User: How does a small protein grip a surface that is greasy and positively charged at once? The target is an IPExxxVDY family protein from Bacteroidota, and the site in question mixes lysines with leucine, isoleucine and tyrosine. The binder is a 94-residue minibinder.
Target sequence: MCHSLKILSKGKSGNLSVCHNCDVYHLEFNNLYFEFDNDQFQQFQHFVLEVDSEYWETKYAQVDIKRKIPIPSVQENLVLMFNRQEIQELKALMLYKKSNGFLSVDDIDYKLILN
Starting binder sequence: DNYTYTIGEDSAEFEADDKNGNYYSLDVYYEEDGTKDVFFDLDGVQYTLNLVGASDEELIEVLENALRLLEKLAPSEEVDAMIAFTRELLAELQ

In silico complex, binder last:
């Protein structure tokens, strides 16, 4: 476990951080805790940002389960299931900005993240 | 109507929940290299910003934008407190 973590994003259900010494990303989200290398993080980030919540909610509309939106894991027999609000929170955690040290008022863009 | 805040040597943090369940937060961490990390969340207008390594000029812009967004919300103890917190941070930078 890396002891020198820098927070990249925060939310009410968790946070995303990175240890630059070991290039490990740490994602805390409710009862889940992930450790990713860079490639694993980019893959997880891609799945979260690209998931179509409305499609899955419609597909499972007649199934009696509370969490209908799947995110795949590296284990073939494990799929992480989320509800709409949890996916929105995850998407917000996945999107962070690093300043490049140059300031231009016209180049700064702070946008809302919508599902 | 529940909010908390802390202003310390290496950080300033504000967090609130309103009676409708909207989450509001503004956290600023002061790094040893002089840069700031800003984590801003305003559920009422669906605004989220996570900015790492900001300059003072970038932080000023974030805080000014935060005030503009907060001033569009209906008044409440939580919103008023967040506005006061944000103005205090701006005053320290200017």
């Amino acid at each position: 476990m890396c002891h020198s973590l820098k927070i990249l994003s925060k939310g009410k259900s968790g946070n995303l951080s990175v240890c630059h010494n070991c290039d490990v990303y740490h994602l805390e989200f409710n009862n889940l805790y992930f450790e990713f290398d860079n490639d694993q993080f980019q893959q997880f980030q891609h799945f979260v940002l690209e998931v179509d919540s409305e499609y899955w909610e419609t597909k499972y509309a007649q199934v009696d389960i509370k969490r209908k939106i799947p995110i795949p894991s590296v284990q073939e027999n494990l799929v992480l299931m989320f509800n709409r609000q949890e996916i929105q929170e995850l998407k917000a955690l996945m999107l962070y900005k690093k300043s490049n040290g140059f300031l231009s008022v016209d180049d700064i863009d702070y946008k809302l993240i919508l599902n | 109507d529940n909010y908390t805040y802390t202003i310390g040597e290496d950080s300033a943090e504000f967090e609130a929940d309103d009676k409708n369940g909207n989450y509001y937060s503004l956290d600023v961490y002061y790094e040893e290299d002089g840069t700031k990390d800003v984590f801003f969340d305003l559920d009422g207008v669906q605004y989220t910003l996570n900015l790492v390594g900001a300059s003072d000029e970038e932080l000023i812009e974030v805080l000014e934008n935060a005030l503009r967004l907060l001033e569009k919300l209906a008044p409440s103890e939580e919103v008023d407190a967040m506005i006061a917190f944000t103005r205090e941070l701006l005053a320290e930078l200017q």
What does the starting design do there?

Reply: One caution first: the structures and the effect of each sequence change are all inferred by computation, not measured, so real binding remains unknown. In the model, the binder lays strands and one helix against the site. Its acids Asp27, Glu31, Asp37 and Asp43 form salt bridges with the target's Lys10, Lys6, Lys6 and Lys12. Its Phe39 covers the target's Ile7, Leu8, Ser9 and Lys10. Its Asn50 and Val52 join backbone to backbone with the target's Lys97 and Ser99, while the helix reaches Leu103 and Ile108. This design is the first reference; a mutant replaces it only if it is predicted to bind better.

User: Take tyrosine in place of Asp43, in a loop. Is the binding of the binder to the target lower or higher after this substitution?

Reply: Higher, by prediction, and this mutant becomes the reference. Asp43 has a salt bridge with the target's Lys12, and Tyr43 shows no steady contact in its place. Elsewhere, the binder's Glu58 now also rests on the target's Ile108. The contacts don't really account for the gain; they show only that this salt bridge is dispensable in the model.

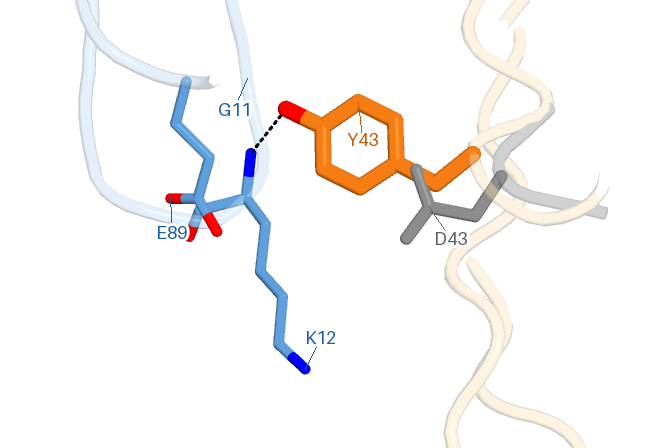
Tyrosine in place of Asp43, with the old side chain in gray, the new one in orange, and the target's Gly11, Lys12 and Glu89 in blue. Each close-up shows one of several predicted models, with close polar atoms joined by dashes; the discussion ignores those that don't recur across predictions.

User: Next, two substitutions on the fifth strand: tryptophan in place of Asn50 and serine in place of Gly53. How would they change the interaction with the target?

Reply: They are predicted to weaken it greatly, so the reference stands. Asn50 lies against the target's Ser9 and Tyr96, its side chain hydrogen-bonds to the backbone of Lys10, and its own backbone pairs with that of Lys97. Gly53 only grazes Ser99. In the mutant, the model finds no arrangement it can trust. Tryptophan is far bulkier than asparagine and lacks its amide, which probably matters, but the pair can't be separated.

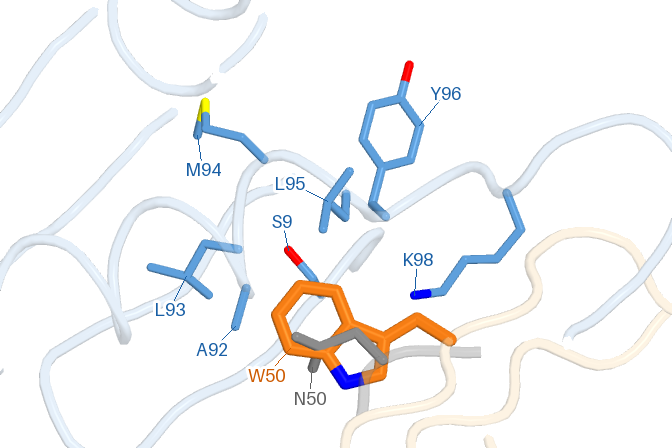
Tryptophan in place of Asn50, near the target's Ser9, Ala92, Leu95 and Tyr96.

User: What about methionine in place of Phe39, on the fourth strand? Compared with the reference, is binding to the target improved?

Reply: No, binding is predicted to decline sharply. Phe39 covers the target's Ile7, Leu8, Ser9 and Lys10, and with Met39 the modelled complex loses its definition. Since this is the only substitution, the loss belongs to it. Methionine is also greasy, so hydrophobicity alone seems not to be enough; the flat aromatic ring is probably what counts.

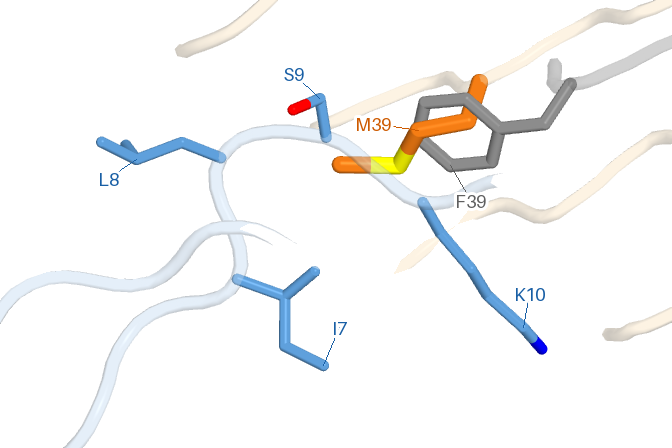
Methionine in place of Phe39, near the target's Ile7, Leu8, Ser9 and Lys10.

User: Now glutamate in place of Asn50, together with tyrosine in place of Glu58 on the helix. How would that change the binder's engagement with the target?

Reply: It weakens predicted engagement by a wide margin. In the reference, Asn50 has the contacts already described, and Glu58 hydrogen-bonds to the target's Ser99 while lying against Leu103 and Ile108. Neither replacement can be placed with confidence. Glutamate brings a negative charge where a neutral amide was, a plausible problem, but Glu58 changes too, so the blame stays shared.

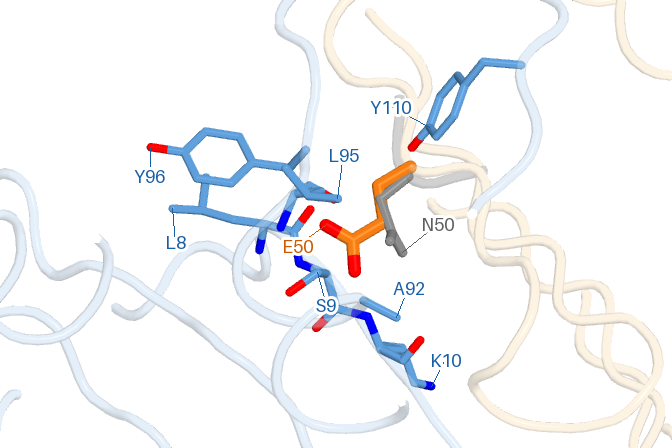
Glutamate in place of Asn50, laid onto the earlier design's pose, near the target's Ser9, Lys10, Leu95 and Tyr96.

User: Consider histidine in place of Asn50, combined with methionine in place of Phe39. Is binding lower or higher?

Reply: Much lower, according to the prediction. Both the contacts of Asn50 and the cover that Phe39 gives the target's first strand become uncertain. Methionine at 39 is predicted to be very costly by itself, so this mutant says little about histidine.

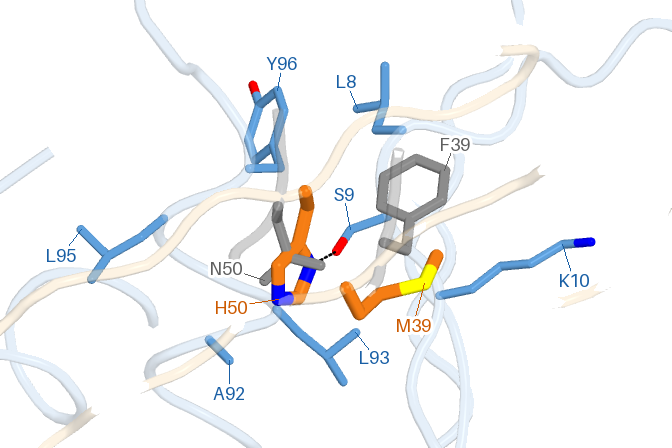
Histidine in place of Asn50 and methionine in place of Phe39, near the target's Leu8, Ser9, Lys10 and Tyr96.

User: Then tryptophan in place of Asp27 on the third strand, with valine in place of Thr48 on the fifth. How would these change the interaction?

Reply: They are expected to strengthen it, and the double mutant becomes the reference. Asp27 gives up its salt bridge with the target's Lys10, and Trp27 lies over Lys10 and Gly11 instead. Thr48 hardly meets the target, whereas Val48 rests on Ala92 and pairs backbone to backbone with Lys111. The binder's Val45 also gains contact with Ile113, and Leu51 with Leu103, though Glu58 leaves Ile108. Both sites gain nonpolar contact, a likely reason, but their shares are unknown.

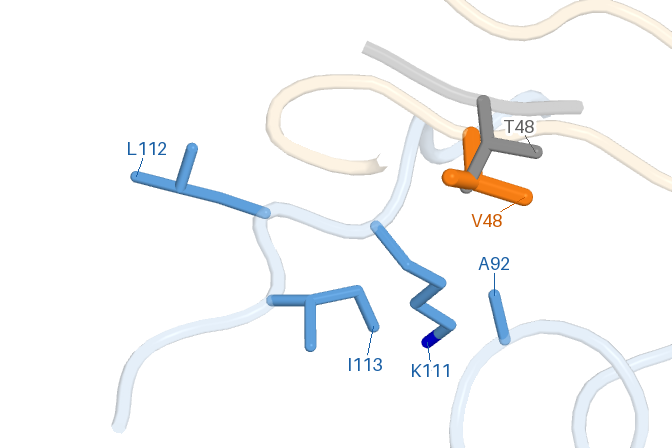
Valine in place of Thr48, near the target's Ala92, Lys111, Leu112 and Ile113.

User: On the helix, put alanine in place of Glu61. Does this mutant improve on the reference in binding?

Reply: No, predicted binding is on a par, so the reference is kept. Glu61 leans on the target's Ile108; Ala61 touches Val105 instead. One small contact replaces another, and Glu61 has no salt bridge to lose, which fits the flat result.

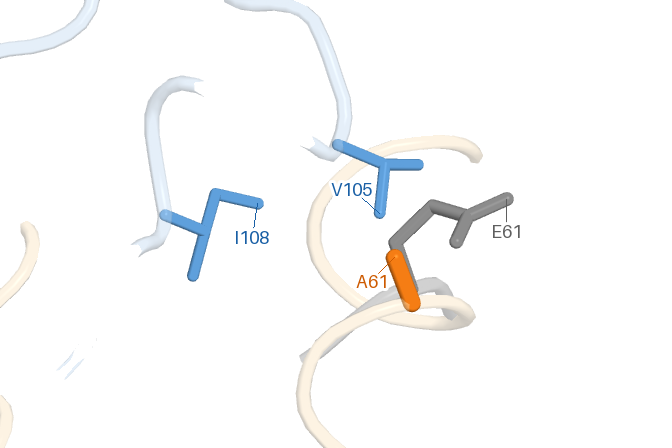
Alanine in place of Glu61, near the target's Val105 and Ile108.

User: And glycine in place of Tyr29 on the third strand, along with methionine in place of Asn65 on the helix? How does the binder's engagement change?

Reply: It is predicted to weaken drastically. Tyr29 hydrogen-bonds to the target's Lys10, and Asn65 lies against Tyr110. The mutant has no dependable modelled pose. Glycine has no side chain with which to replace tyrosine's contact, a probable part of the loss, but methionine's part can't be told apart.

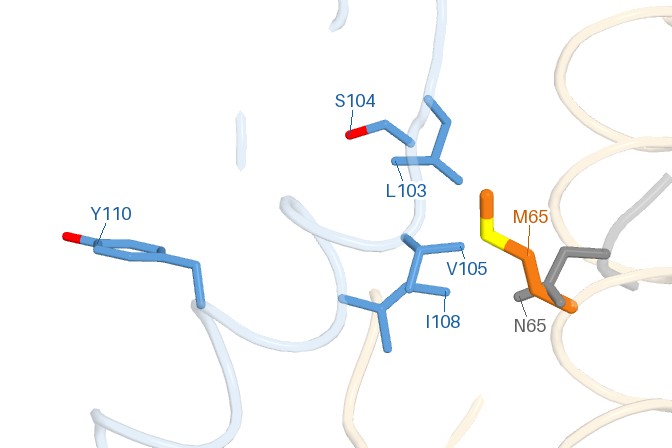
Methionine in place of Asn65, near the target's Leu103, Val105, Ile108 and Tyr110.

User: Try asparagine in place of Trp27 and tyrosine in place of Phe39. Is binding higher or lower?

Reply: Lower, by prediction, though without the collapse seen with methionine at 39. Tyr39 keeps all of Phe39's neighbors on the target and adds a hydrogen bond to the backbone of Ile7. Asn27, by contrast, only brushes Lys10, where Trp27 covers Lys10 and Gly11. The binder's Val45 and Leu51 also lose contacts, with Ile113 and Leu103. The contacts hint that the missing tryptophan is the costlier change, but the mutant doesn't prove it.

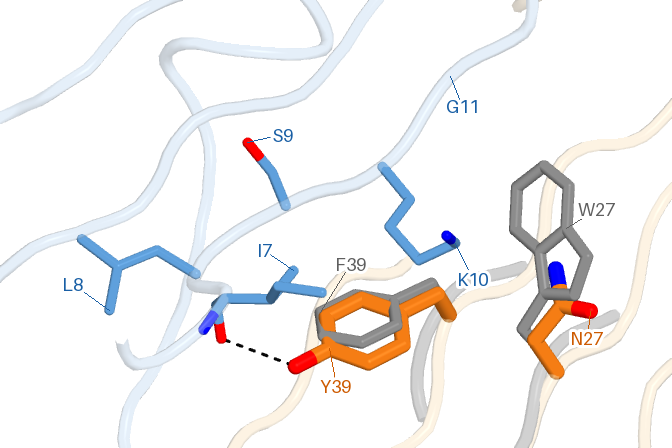
Asparagine in place of Trp27 and tyrosine in place of Phe39, near the target's Ile7, Leu8, Ser9, Lys10 and Gly11.

User: What of tyrosine in place of Phe40 and alanine in place of Leu51? How would they change the interaction?

Reply: They would weaken it severely, the model suggests. Phe40 rests on the target's Tyr110, while Tyr40 scarcely reaches Ile108. Leu51 spans Lys97, Ser99 and Leu103, and Ala51 keeps only Leu103. Val45 and Val48 lose backbone pairing with Ile113 and Lys111 as well. Alanine's smaller size likely explains the contacts missing at 51, but the overall loss belongs to the pair.

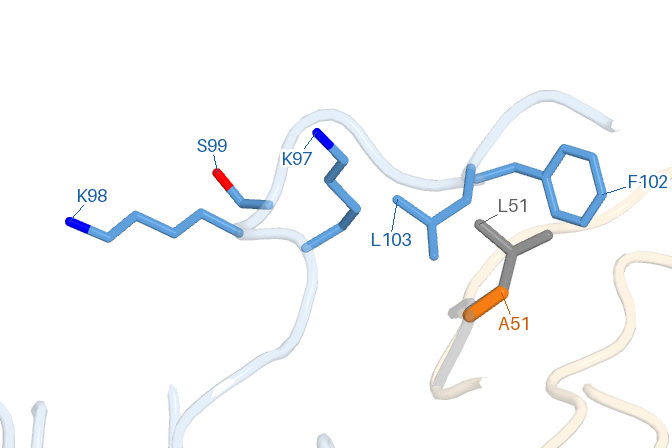
Alanine in place of Leu51, near the target's Lys97, Ser99, Phe102 and Leu103.

User: Put histidine in place of Gly44 in the loop and asparagine in place of Gln46 on the fifth strand. Compared with the reference, has binding improved?

Reply: No, it is predicted to be essentially equal. Gly44 and Gln46 make only glancing contacts. His44 finds no steady partner, while Asn46 settles against the target's Leu114. Phe40 loses Tyr110 and Val45 loses Ile113, yet the prediction hardly moves, and the contacts don't show why.

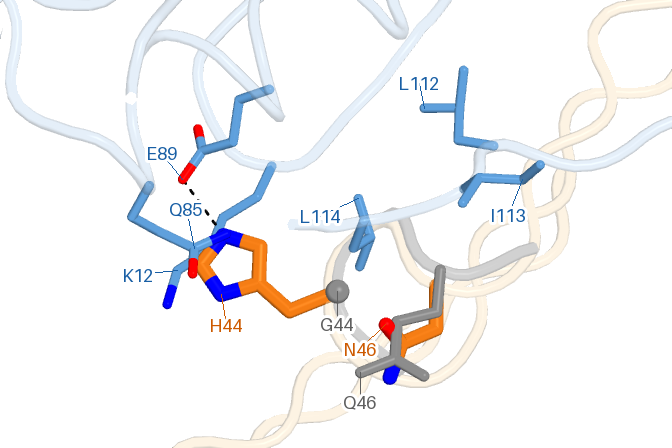
Histidine in place of Gly44 and asparagine in place of Gln46, near the target's Lys12, Gln85, Leu112 and Leu114.

User: Now tyrosine in place of Val52, on the fifth strand. How does that change engagement with the target?

Reply: It weakens it greatly in the prediction. Val52 lies on the target's Leu8, and its backbone pairs with Lys97 and Ser99. With Tyr52 alone changed, the model loses confidence in the whole arrangement. Tyrosine is much larger than valine, so crowding is the likely cause.

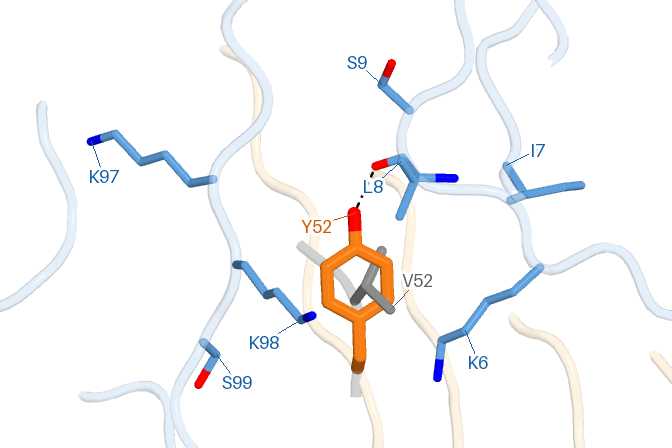
Tyrosine in place of Val52, near the target's Leu8, Lys97, Lys98 and Ser99.

User: Consider glutamate in place of Val62, on the helix. Is binding lower or higher?

Reply: Lower, as computed. Val62 rests on the target's Ile108, and its backbone hydrogen-bonds to Tyr110; Glu62 merely grazes Tyr110. The binder's Tyr29 also loses its hydrogen bond to Lys10, and Val45 its contacts with Ile113. A charged side chain is probably a poor partner for greasy Ile108.

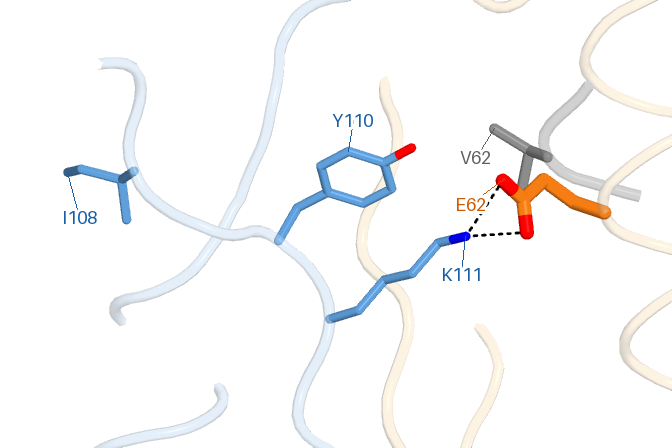
Glutamate in place of Val62, near the target's Ile108, Tyr110 and Lys111.

User: And valine in place of Leu49, on the fifth strand? How would the interaction change?

Reply: It likely wouldn't change, by prediction. Leu49 touches the target's Ile108 and Tyr110, and Val49 keeps Tyr110. Tyr47 gains contact with Lys111, while Val45, Val48 and Leu51 each lose a contact. Valine is smaller but still nonpolar, which may be why the swap is tolerated.

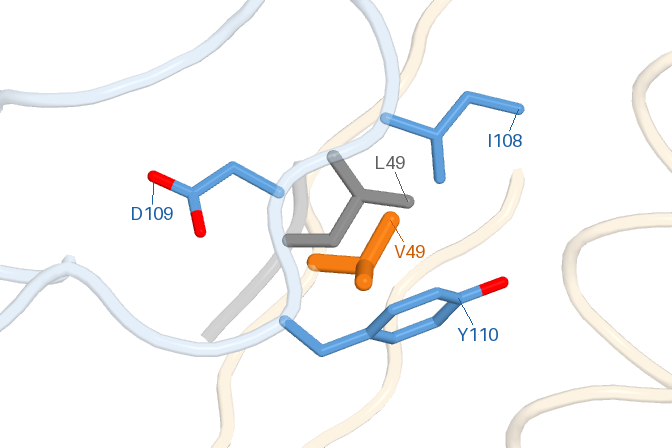
Valine in place of Leu49, near the target's Ile108, Asp109 and Tyr110.

User: Take lysine in place of Glu31 on the third strand, with phenylalanine in place of Val62. Does this mutant bind better than the reference?

Reply: No, predicted binding falls steeply. Glu31 holds the target's Lys6 in a salt bridge, and Val62 has its contacts with Ile108 and Tyr110. No reliable pose remains. Lysine facing lysine should repel, a likely contributor, but phenylalanine's larger bulk at 62 could matter too.

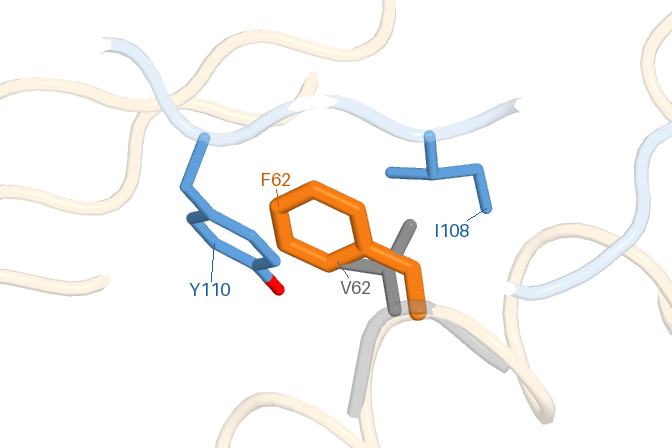
Phenylalanine in place of Val62, laid onto the earlier design's pose, near the target's Ile108 and Tyr110.

User: What about asparagine in place of Asp41, on the fourth strand? How does it change the binder's engagement?

Reply: It strengthens predicted engagement, and this mutant becomes the reference. Asp41 has no steady contact, whereas the side chain of Asn41 hydrogen-bonds to the backbone of the target's Lys10. Tyr23 now also reaches Gly11, and Tyr43 both lies on Lys12 and hydrogen-bonds to its backbone. Phe40 and Val45 lose some contacts. The new polar contacts probably outweigh those.

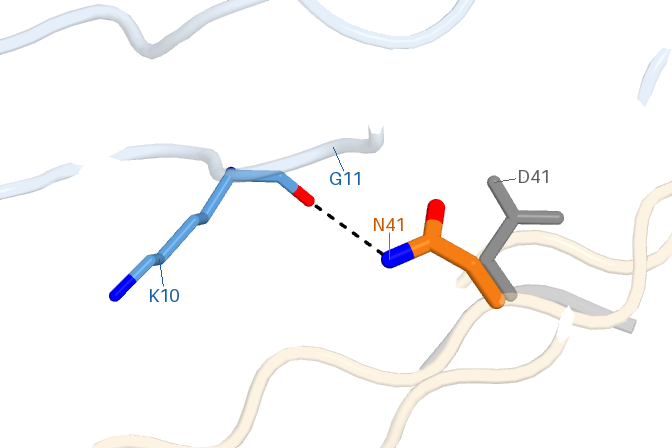
Asparagine in place of Asp41, near the target's Lys10 and Gly11.

User: Now tyrosine in place of Asp37, also on the fourth strand. Is binding lower or higher?

Reply: Far lower, by prediction, so the reference stays. Asp37 forms a salt bridge with the target's Lys6, and the mutant has no pose worth trusting. Tyrosine carries no negative charge to answer that lysine, which is the likely reason.

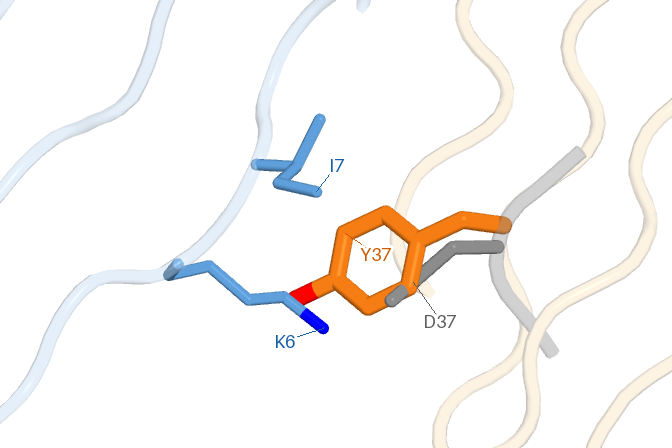
Tyrosine in place of Asp37, laid onto the earlier design's pose, near the target's Lys6 and Ile7.

User: Which design comes out best, and how does it differ from the start?

Reply: The best is the mutant carrying Trp27, Asn41, Tyr43 and Val48, predicted to bind far better than the starting design, with a confidently modelled interface.
Final binder sequence: DNYTYTIGEDSAEFEADDKNGNYYSLWVYYEEDGTKDVFFNLYGVQYVLNLVGASDEELIEVLENALRLLEKLAPSEEVDAMIAFTRELLAELQ

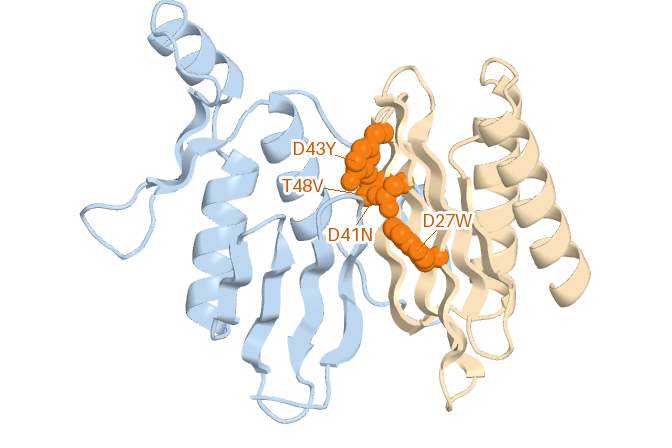
The whole final complex, with the target in pale blue, the binder in pale orange, and the side chains that differ from the start as orange spheres.

User: So what does this target want from a binder?

Reply: The predictions favor a strand-rich face that meets each part of the site differently. Near the target's Lys6, they favor acids: Asp37 is costly to replace by itself, and Glu31 looks similar, though its only test comes with a change at Val62. Not every salt bridge is worth keeping, however. Tyrosine does better than aspartate at 43, and tryptophan replaces Asp27 in a mutant that gains, alongside Val48.

Over the target's Ile7 to Lys10, position 39 wants an aromatic ring. Methionine fails there alone; tyrosine preserves the contacts, but its own effect is untested. Over Lys10 to Lys12, the best design uses Trp27, Tyr23 and Tyr43, with a neutral amide, Asn41, reaching the backbone of Lys10.

Along the target's Lys97 to Ser99, the advice is to keep Asn50 and the compact Val52. Tyrosine at 52 is very costly alone. Tryptophan, glutamate and histidine at 50 all coincide with large losses, but always beside another substitution. Leu51 and Tyr29 also deserve caution, on equally shared evidence.

Around Ile108 and Tyr110, small nonpolar side chains suit the site: Val62 is better than glutamate, and Leu49 can become valine. Glu61 tolerates alanine, and positions 44 and 46 tolerate their joint change, so these are reasonable places to vary. What to avoid is a charge against the greasy patch, extra bulk where the strands pair, and the loss of the acids that face Lys6.